# Shaping a minibinder against an Aha1-like domain

Our target is a protein from Pseudomonadota that contains an Activator of Hsp90 ATPase homologue 1/2-like C-terminal domain. The site combines a strand near its N-terminus, charged residues on neighbouring strands, and a partly hydrophobic face of its C-terminal helix.

Here is the target: MLAPDTFRMVRVLDADPATVWRYLTQADLRRQWFSGGTDATGFGETVELVFNHDELSADHAPYPPEYAKWKGAVGREKVIEFDPPHVFAISWDEGKEGVARFELDDAGGGRTRLTLTHSGITGPAPMADFGGGWHSHLAVLVGLLGGDKVRDFWVQHADSEARVAAAIATAG

And here is our starting binder, 69 residues long: SKEEAEKILKEYGLDKIFESIEKAGADKEEIKKIKEELENGFSFPGFIVDLDKESAKLVKEAVKELYLN

Predicted structure:
Amino acid sequence: MLAPDTFRMVRVLDADPATVWRYLTQADLRRQWFSGGTDATGFGETVELVFNHDELSADHAPYPPEYAKWKGAVGREKVIEFDPPHVFAISWDEGKEGVARFELDDAGGGRTRLTLTHSGITGPAPMADFGGGWHSHLAVLVGLLGGDKVRDFWVQHADSEARVAAAIATAG
Amino acid sequence: SKEEAEKILKEYGLDKIFESIEKAGADKEEIKKIKEELENGFSFPGFIVDLDKESAKLVKEAVKELYLN
């Protein structure tokens, strides 16, 4: 009867695993859908994640007031798994909110099946926050790699949070 | 086709979840409900799972083949 502690998303991307791997691990590509900072180059390293959402969508929109404190936020997470081009996992909130794990499988036709599993989430409030973020940011990545483009990140993010909140409500 | 359905669930990391659901005594209506919610973000004790439409279609067909006949 415990609240869910794991959020999983699966997306098929129109790029091969080596290309998707670079979008996860190289800061200049990762910033286009998620965060800048430093490159992830090996197991046991600390990767710096620098968040700026102003450039994530075609229609740049100002930060909503409730998210303004996150502009330029910096996370420092430890690389827990690093098996290129298939598995990349990092701590979340320095381990206090578990592990975010990306698994990349060849889906044929030059495509990748990406599975994100964020385990060890401590409750429904962080679940809603993290799930909403993963959902909205992965929508941007889908658009970068051949899918439908996100026009306004914050509109997408509001929809993403509503979807995750609904899923959490059916758990209870 | 059951072997193919099992392979699909394993590739999506859902084989053990559905085995656990059935072992816990879920009936076919409960499994059907879970199947239909796959692309809308469904919740299972301990998990929230969200699949894109293409992935959800494959998994739904596999669940039907293995559990709903």
């Amino acid at each position: 009867m415990l609240a869910p502690d794991t959020f999983r998303m699966v997306r098929v991307l129109d790029a091969d695993p080596a290309t998707v791997w670079r979008y996860l691990t190289q800061a200049d590509l990762r910033r286009q859908w998620f965060s800048g900072g430093t490159d992830a180059t090996g197991f046991g390293e600390t990767v710096e994640l620098v968040f700026n959402h102003d450039e994530l969508s075609a229609d740049h929109a100002p930060y909503p007031p409730e998210y303004a404190k996150w502009k330029g936020a910096v996370g420092r997470e430890k690389v827990i798994e690093f098996d290129p081009p298939h598995v990349f996992a990092i701590s979340w909130d320095e381990g206090k909110e578990g592990v975010a794990r990306f698994e990349l499988d060849d889906a044929g036709g030059g495509r990748t099946r990406l599975t994100l599993t964020h385990s060890g989430i401590t409750g429904p409030a962080p679940m809603a926050d993290f799930g909403g973020g993963w959902h909205s940011h992965l929508a941007v990545l889908v658009g970068l790699l051949g899918g439908d483009k996100v026009r306004d990140f914050w509109v997408q993010h509001a929809d993403s949070e509503a979807r995750v909140a609904a899923a959490i409500a059916t758990a209870g | 086709s059951k072997e193919e359905a099992e392979k699909i669930l394993k590739e999506y990391g859902l084989d053990k979840i559905f085995e656990s659901i059935e072992k816990a005594g879920a009936d076919k209506e409960e499994i059907k409900k879970i199947k239909e919610e796959l692309e809308n973000g469904f919740s299972f004790p301990g998990f929230i799972v969200d699949l894109d439409k293409e992935s959800a279609k494959l998994v739904k067909e596999a669940v039907k083949e293995l559990y709903l006949n």

All the structures and outcomes we discuss are computed rather than measured, so real binding may differ.

At the start, binder residues 46 to 52 run alongside target residues 5 to 12, pairing through backbone hydrogen bonds. The binder's first helix lies near the target's Val10 and Arg113. We compare each new design with the best so far, which we call the working design.

## 1. Isoleucine in place of Leu51

We begin with isoleucine in place of Leu51, and predicted affinity decreases. The leucine, on the binder's strand, rests against the target's Val10, whereas the variant has no reliable placement. Isoleucine is similarly hydrophobic but branches closer to the backbone, so shape may matter here.

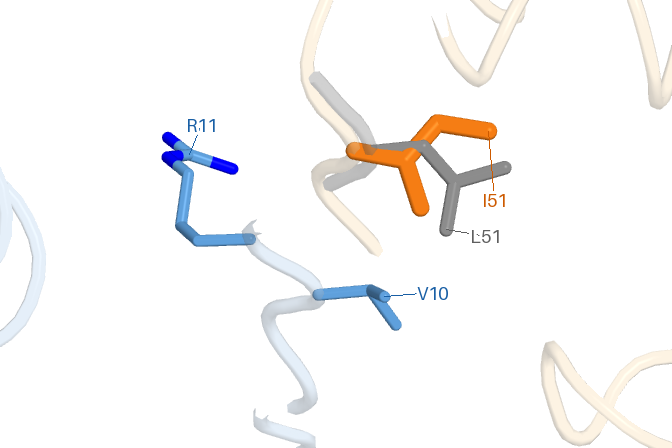
Isoleucine (orange) in place of the binder's Leu51 (gray), with the target's Val10 and Arg11 in blue. Only one of the repeated predictions is pictured each time, with dashes for its possible hydrogen bonds; a bond that most other predictions lack is treated as absent in the text.

## 2. Glutamine in place of Leu51

Glutamine in place of the same leucine is predicted to be strongly deleterious, and again the binding arrangement is uncertain. A polar amide is probably a poorer partner for the target's Val10 than either hydrocarbon side chain. We keep leucine.

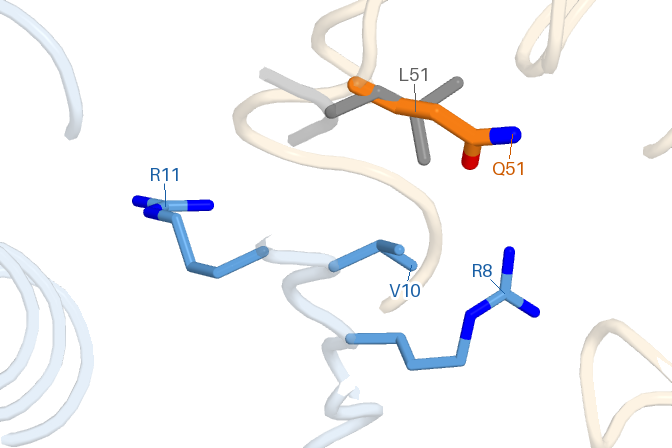
Glutamine in place of Leu51, near the target's Arg8, Val10 and Arg11.

## 3. Arginine in place of Tyr12

With arginine in place of Tyr12, we expect a much weaker binder. The tyrosine extends from the binder's first helix to lie against the target's Val10 and Arg113. The variant cannot be positioned with confidence, but a positive charge beside that target arginine plausibly brings repulsion. Tyrosine stays.

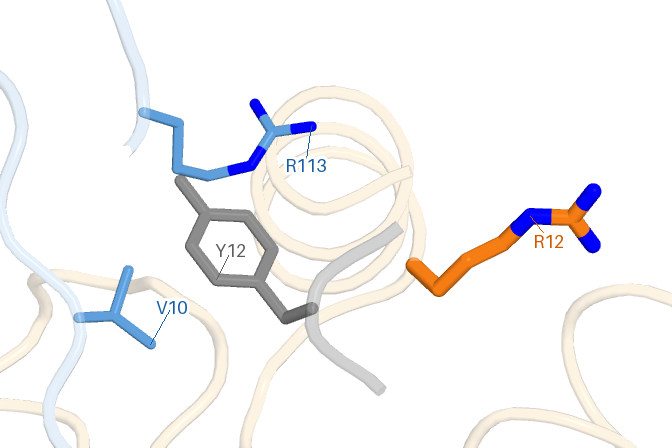
Arginine in place of Tyr12, overlaid on the earlier pose beside the target's Val10 and Arg113.

## 4. Tyrosine in place of Asp52

Next is tyrosine in place of Asp52, and predicted affinity falls sharply. Just beyond the binder's strand, the aspartate pairs its backbone with the target's Val10, leans on Arg11 and hydrogen-bonds to the backbone of Val12. No convincing complex emerges with tyrosine, perhaps because a bulky ring cannot reproduce that compact polar fit. We discard the swap.

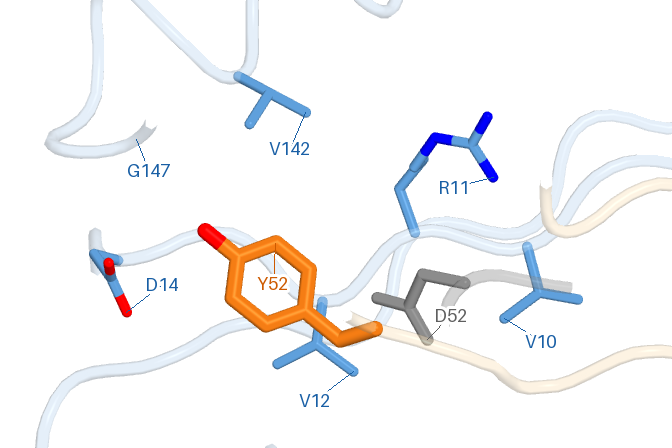
Tyrosine in place of Asp52, with target residues including Val10, Arg11 and Val12.

## 5. Asparagine in place of Phe47

Asparagine in place of Phe47 is predicted to be about neutral. On the binder's strand, the phenylalanine covers the target's Thr6 and Arg8, while asparagine only grazes Thr6. The binder's Asp50 also loses its salt bridge to the target's Arg163. Apparently neither the ring nor that bridge is essential, but with no gain, the working design stands.

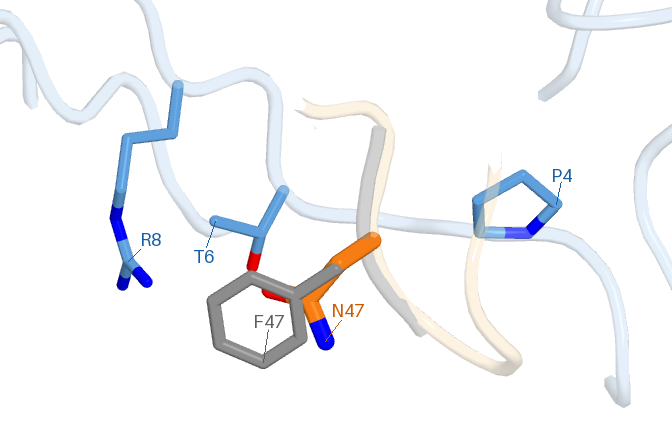
Asparagine in place of Phe47, beside the target's Pro4, Thr6 and Arg8.

## 6. Isoleucine in place of Asp52

Isoleucine in place of Asp52 is expected to give a far weaker binder, and its position on the target is unresolved. This side chain cannot hydrogen-bond to the backbone of the target's Val12 or complement the charge of Arg11. Together with the tyrosine result, this suggests that the small carboxylate matters, and we retain it.

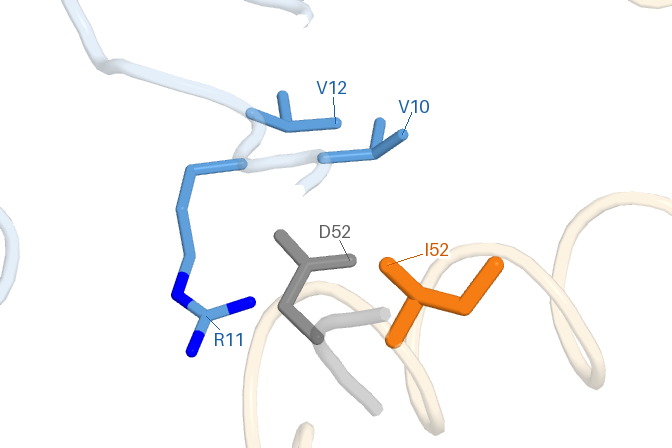
Isoleucine in place of Asp52, superimposed on the earlier pose with the target's Val10, Arg11 and Val12.

## 7. Alanine in place of Ser43

With alanine in place of Ser43, predicted affinity increases. Either residue in this binder loop sits against the target's Ala171, and a methyl group may suit that nonpolar neighbour better than a hydroxyl does. The gain comes even though the binder's Glu39 and Asp50 lose their polar links to the target's Arg163. Ala43 enters the working design.

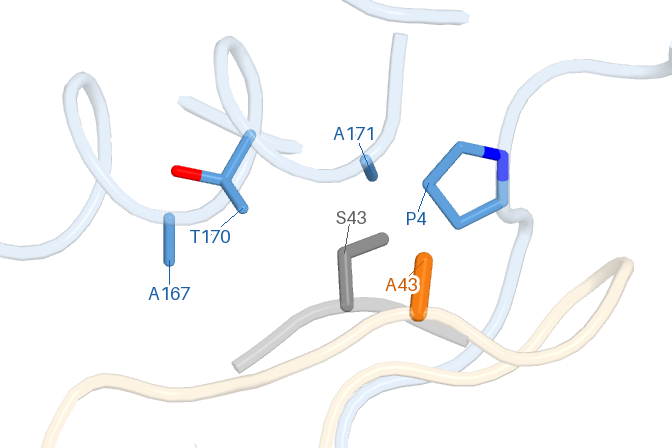
Alanine in place of Ser43, near the target's Pro4, Ala167, Thr170 and Ala171.

## 8. Lysine in place of Gly13

Lysine in place of Gly13 is predicted to be beneficial. In the working design, this glycine, just past the first helix, only brushes the target's Arg8. Lysine makes a backbone hydrogen bond to that arginine, lies against the target's Glu103 and forms a salt bridge with its Asp105. Reaching this acidic patch likely explains the gain, and we carry the swap forward.

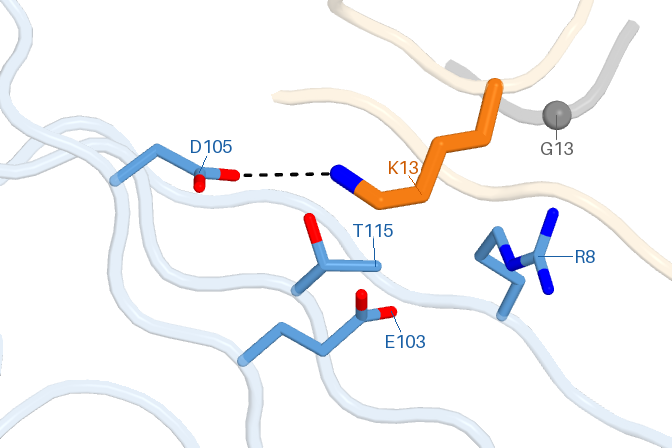
Lysine in place of Gly13, with the target's Arg8, Glu103, Asp105 and Thr115.

## 9. Swaps at 12, 13 and 48

Now we combine phenylalanine in place of Tyr12, glycine in place of Lys13 and asparagine in place of Ile48. Predicted affinity drops steeply, leaving no dependable picture of the complex. The swaps remove the tyrosine's hydroxyl, the lysine's salt bridge, and a hydrophobic side chain nestled among the target's Pro4, Phe7, Ala167 and Ile168. An amide in that pocket is a reasonable suspect, but we cannot separate the effects. None of these swaps is kept.

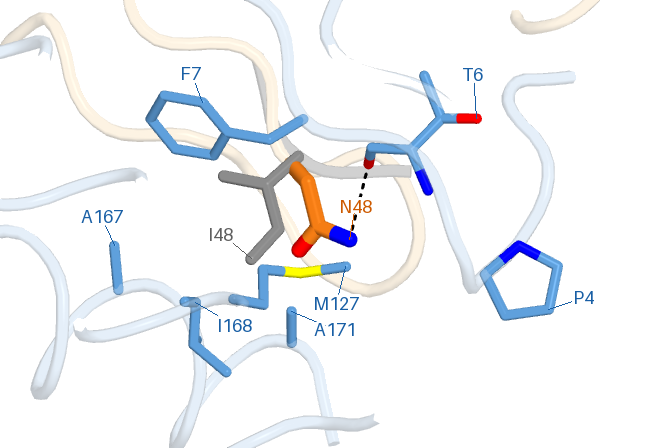
Asparagine in place of Ile48, among target residues including Pro4, Phe7, Ala167 and Ile168.

## 10. Leucine in place of Asn40

Leucine in place of Asn40 is predicted to be highly deleterious. This loop asparagine makes only glancing contact with the target's Arg163 and Ala167, and the variant finds no trustworthy placement. The contacts do not explain so large a loss. The working design is unchanged.

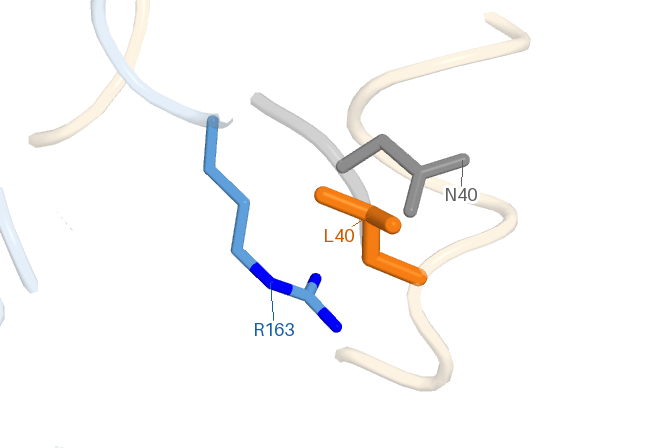
Leucine in place of Asn40, laid over the earlier pose next to the target's Arg163.

## 11. Methionine in place of Phe47

Put methionine in place of Phe47, and we expect a stronger binder. Both side chains lie across the target's Thr6 and Arg8, so the contacts leave the gain unexplained. A flexible chain may simply fit better than a rigid ring or a short amide. We adopt Met47.

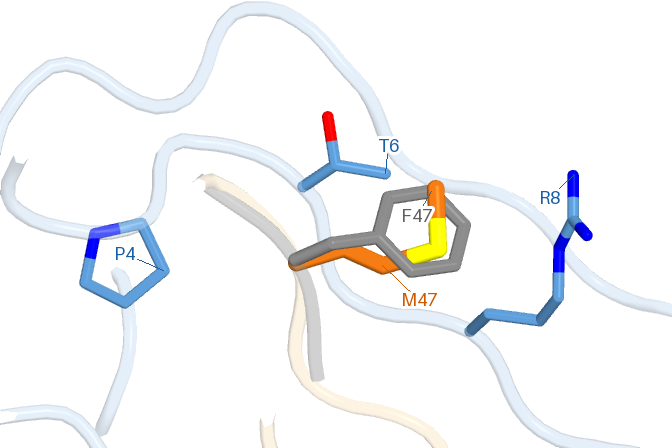
Methionine in place of Phe47, alongside the target's Pro4, Thr6 and Arg8.

## 12. Swaps at 13, 40 and 48

This design has histidine in place of Lys13, leucine in place of Asn40 and methionine in place of Ile48. Predicted affinity rises, and it becomes the working design.

Histidine keeps lysine's partners, with a hydrogen bond replacing the salt bridge to the target's Asp105. Leu40 settles against the target's Arg163 and Val164, where asparagine hardly reached Arg163. Met48 preserves the strand pairing and the packing with the target's Phe7, Ala167 and Ile168, but gives up Pro4 and Met127.

Elsewhere, the binder's Phe42 gains contact with the target's Pro4 and Ile168, and the binder's Glu11 adds a backbone hydrogen bond to the target's Arg113. The binder's Pro45 leaves the target's Met1. No single swap can take the credit. Notice that Leu40 fares badly alone, so its effect seems to depend on the surrounding sequence.

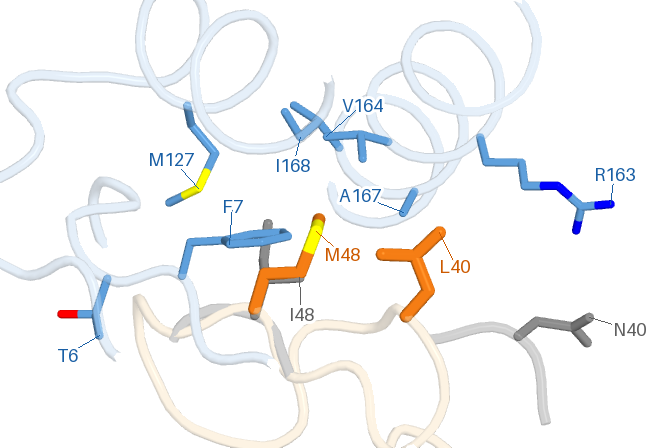
Methionine in place of Ile48 and leucine in place of Asn40, with target residues including Phe7, Arg163, Val164 and Ile168.

## 13. Asparagine in place of Pro45

Asparagine in place of Pro45 greatly lowers predicted affinity. The proline rests on the target's Leu2, while asparagine finds no lasting partner. The binder's Phe42 also comes away from the target's Pro4, Ile168 and Ala171, suggesting that proline's rigidity holds this loop in shape. Proline remains.

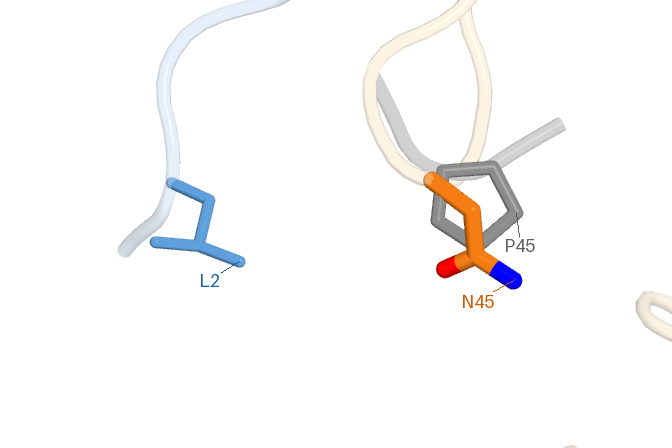
Asparagine in place of Pro45, near the target's Leu2.

## 14. Glutamate in place of Gly46

A design with glutamate in place of Gly46 is expected to bind far more weakly. Glycine leads into the binder's strand, pairing its backbone with the target's Asp5 and Thr6; glutamate merely skims these and Pro4. The binder shifts, and its Glu11 and Leu40 lose their target contacts. Crowding, reduced backbone freedom or repulsion from the target's Asp5 could be responsible. We keep glycine.

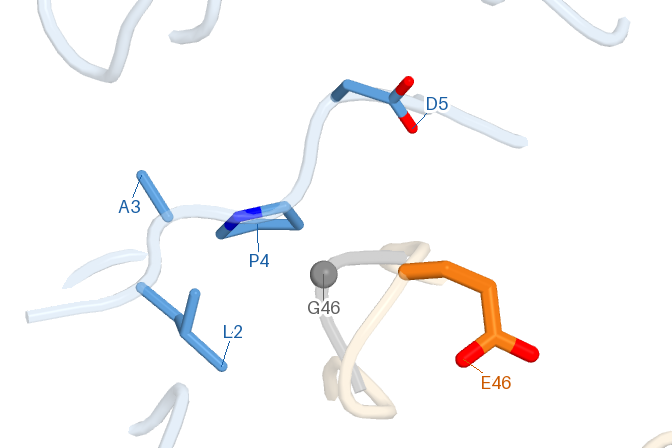
Glutamate in place of Gly46, beside the target's Leu2, Ala3, Pro4 and Asp5.

## 15. Swaps at 11, 40 and 48

Here we take lysine in place of Glu11, phenylalanine in place of Leu40 and alanine in place of Met48. The combination is predicted to be severely deleterious, with no well-defined complex. Lysine brings positive charge near the target's Arg113, phenylalanine may crowd its Arg163 and Val164, and alanine probably underfills the pocket at its Phe7. Any of these could contribute, and we adopt none.

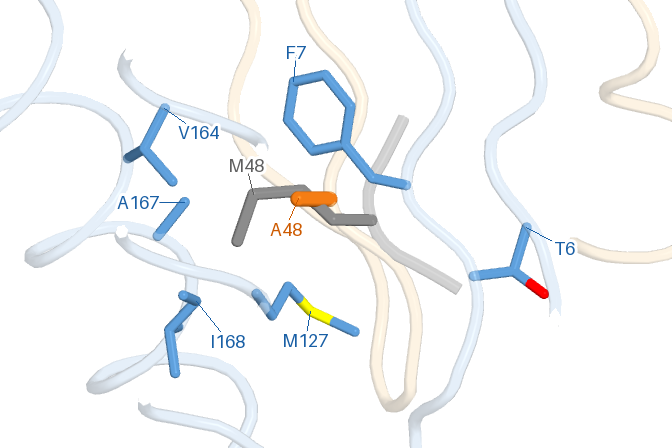
Alanine in place of Met48, with target residues including Phe7, Met127, Ala167 and Ile168.

## What this target wants

The best overall is design 12, expected to be a much stronger binder than the start. It carries His13, Leu40, Ala43, Met47 and Met48, and its interface is predicted with confidence.

Here is its sequence: SKEEAEKILKEYHLDKIFESIEKAGADKEEIKKIKEELELGFAFPGMMVDLDKESAKLVKEAVKELYLN

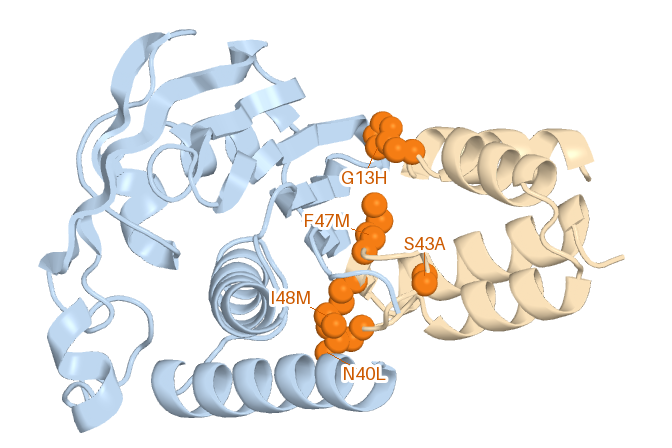
The whole final complex, with the target pale blue, the binder pale orange and side chains that differ from the start as orange spheres.

The predictions favor a binder that pairs with the target's N-terminal strand, with glycine at binder position 46 and aspartate at 52. Between them, they favor a sizeable hydrophobic residue at 48 for the target's Phe7, Ala167 and Ile168, and leucine at 51 for its Val10. Binder position 47 is more tolerant, with methionine the best of those tried.

Around that strand, they favor the binder's Tyr12 against the target's Val10 and Arg113, and a lysine or histidine at 13 that reaches the target's Asp105. In the binder's loop, they favor alanine at 43 and proline at 45, which appears to keep the neighbouring Phe42 against the target. Leucine at 40 is supported only in combination.

They argue against a polar amide at binder position 51, arginine at 12, asparagine at 45, glutamate at 46, and aromatic or aliphatic replacements at 52. A small or polar residue at 48 also looks risky, although that evidence comes only from combined swaps.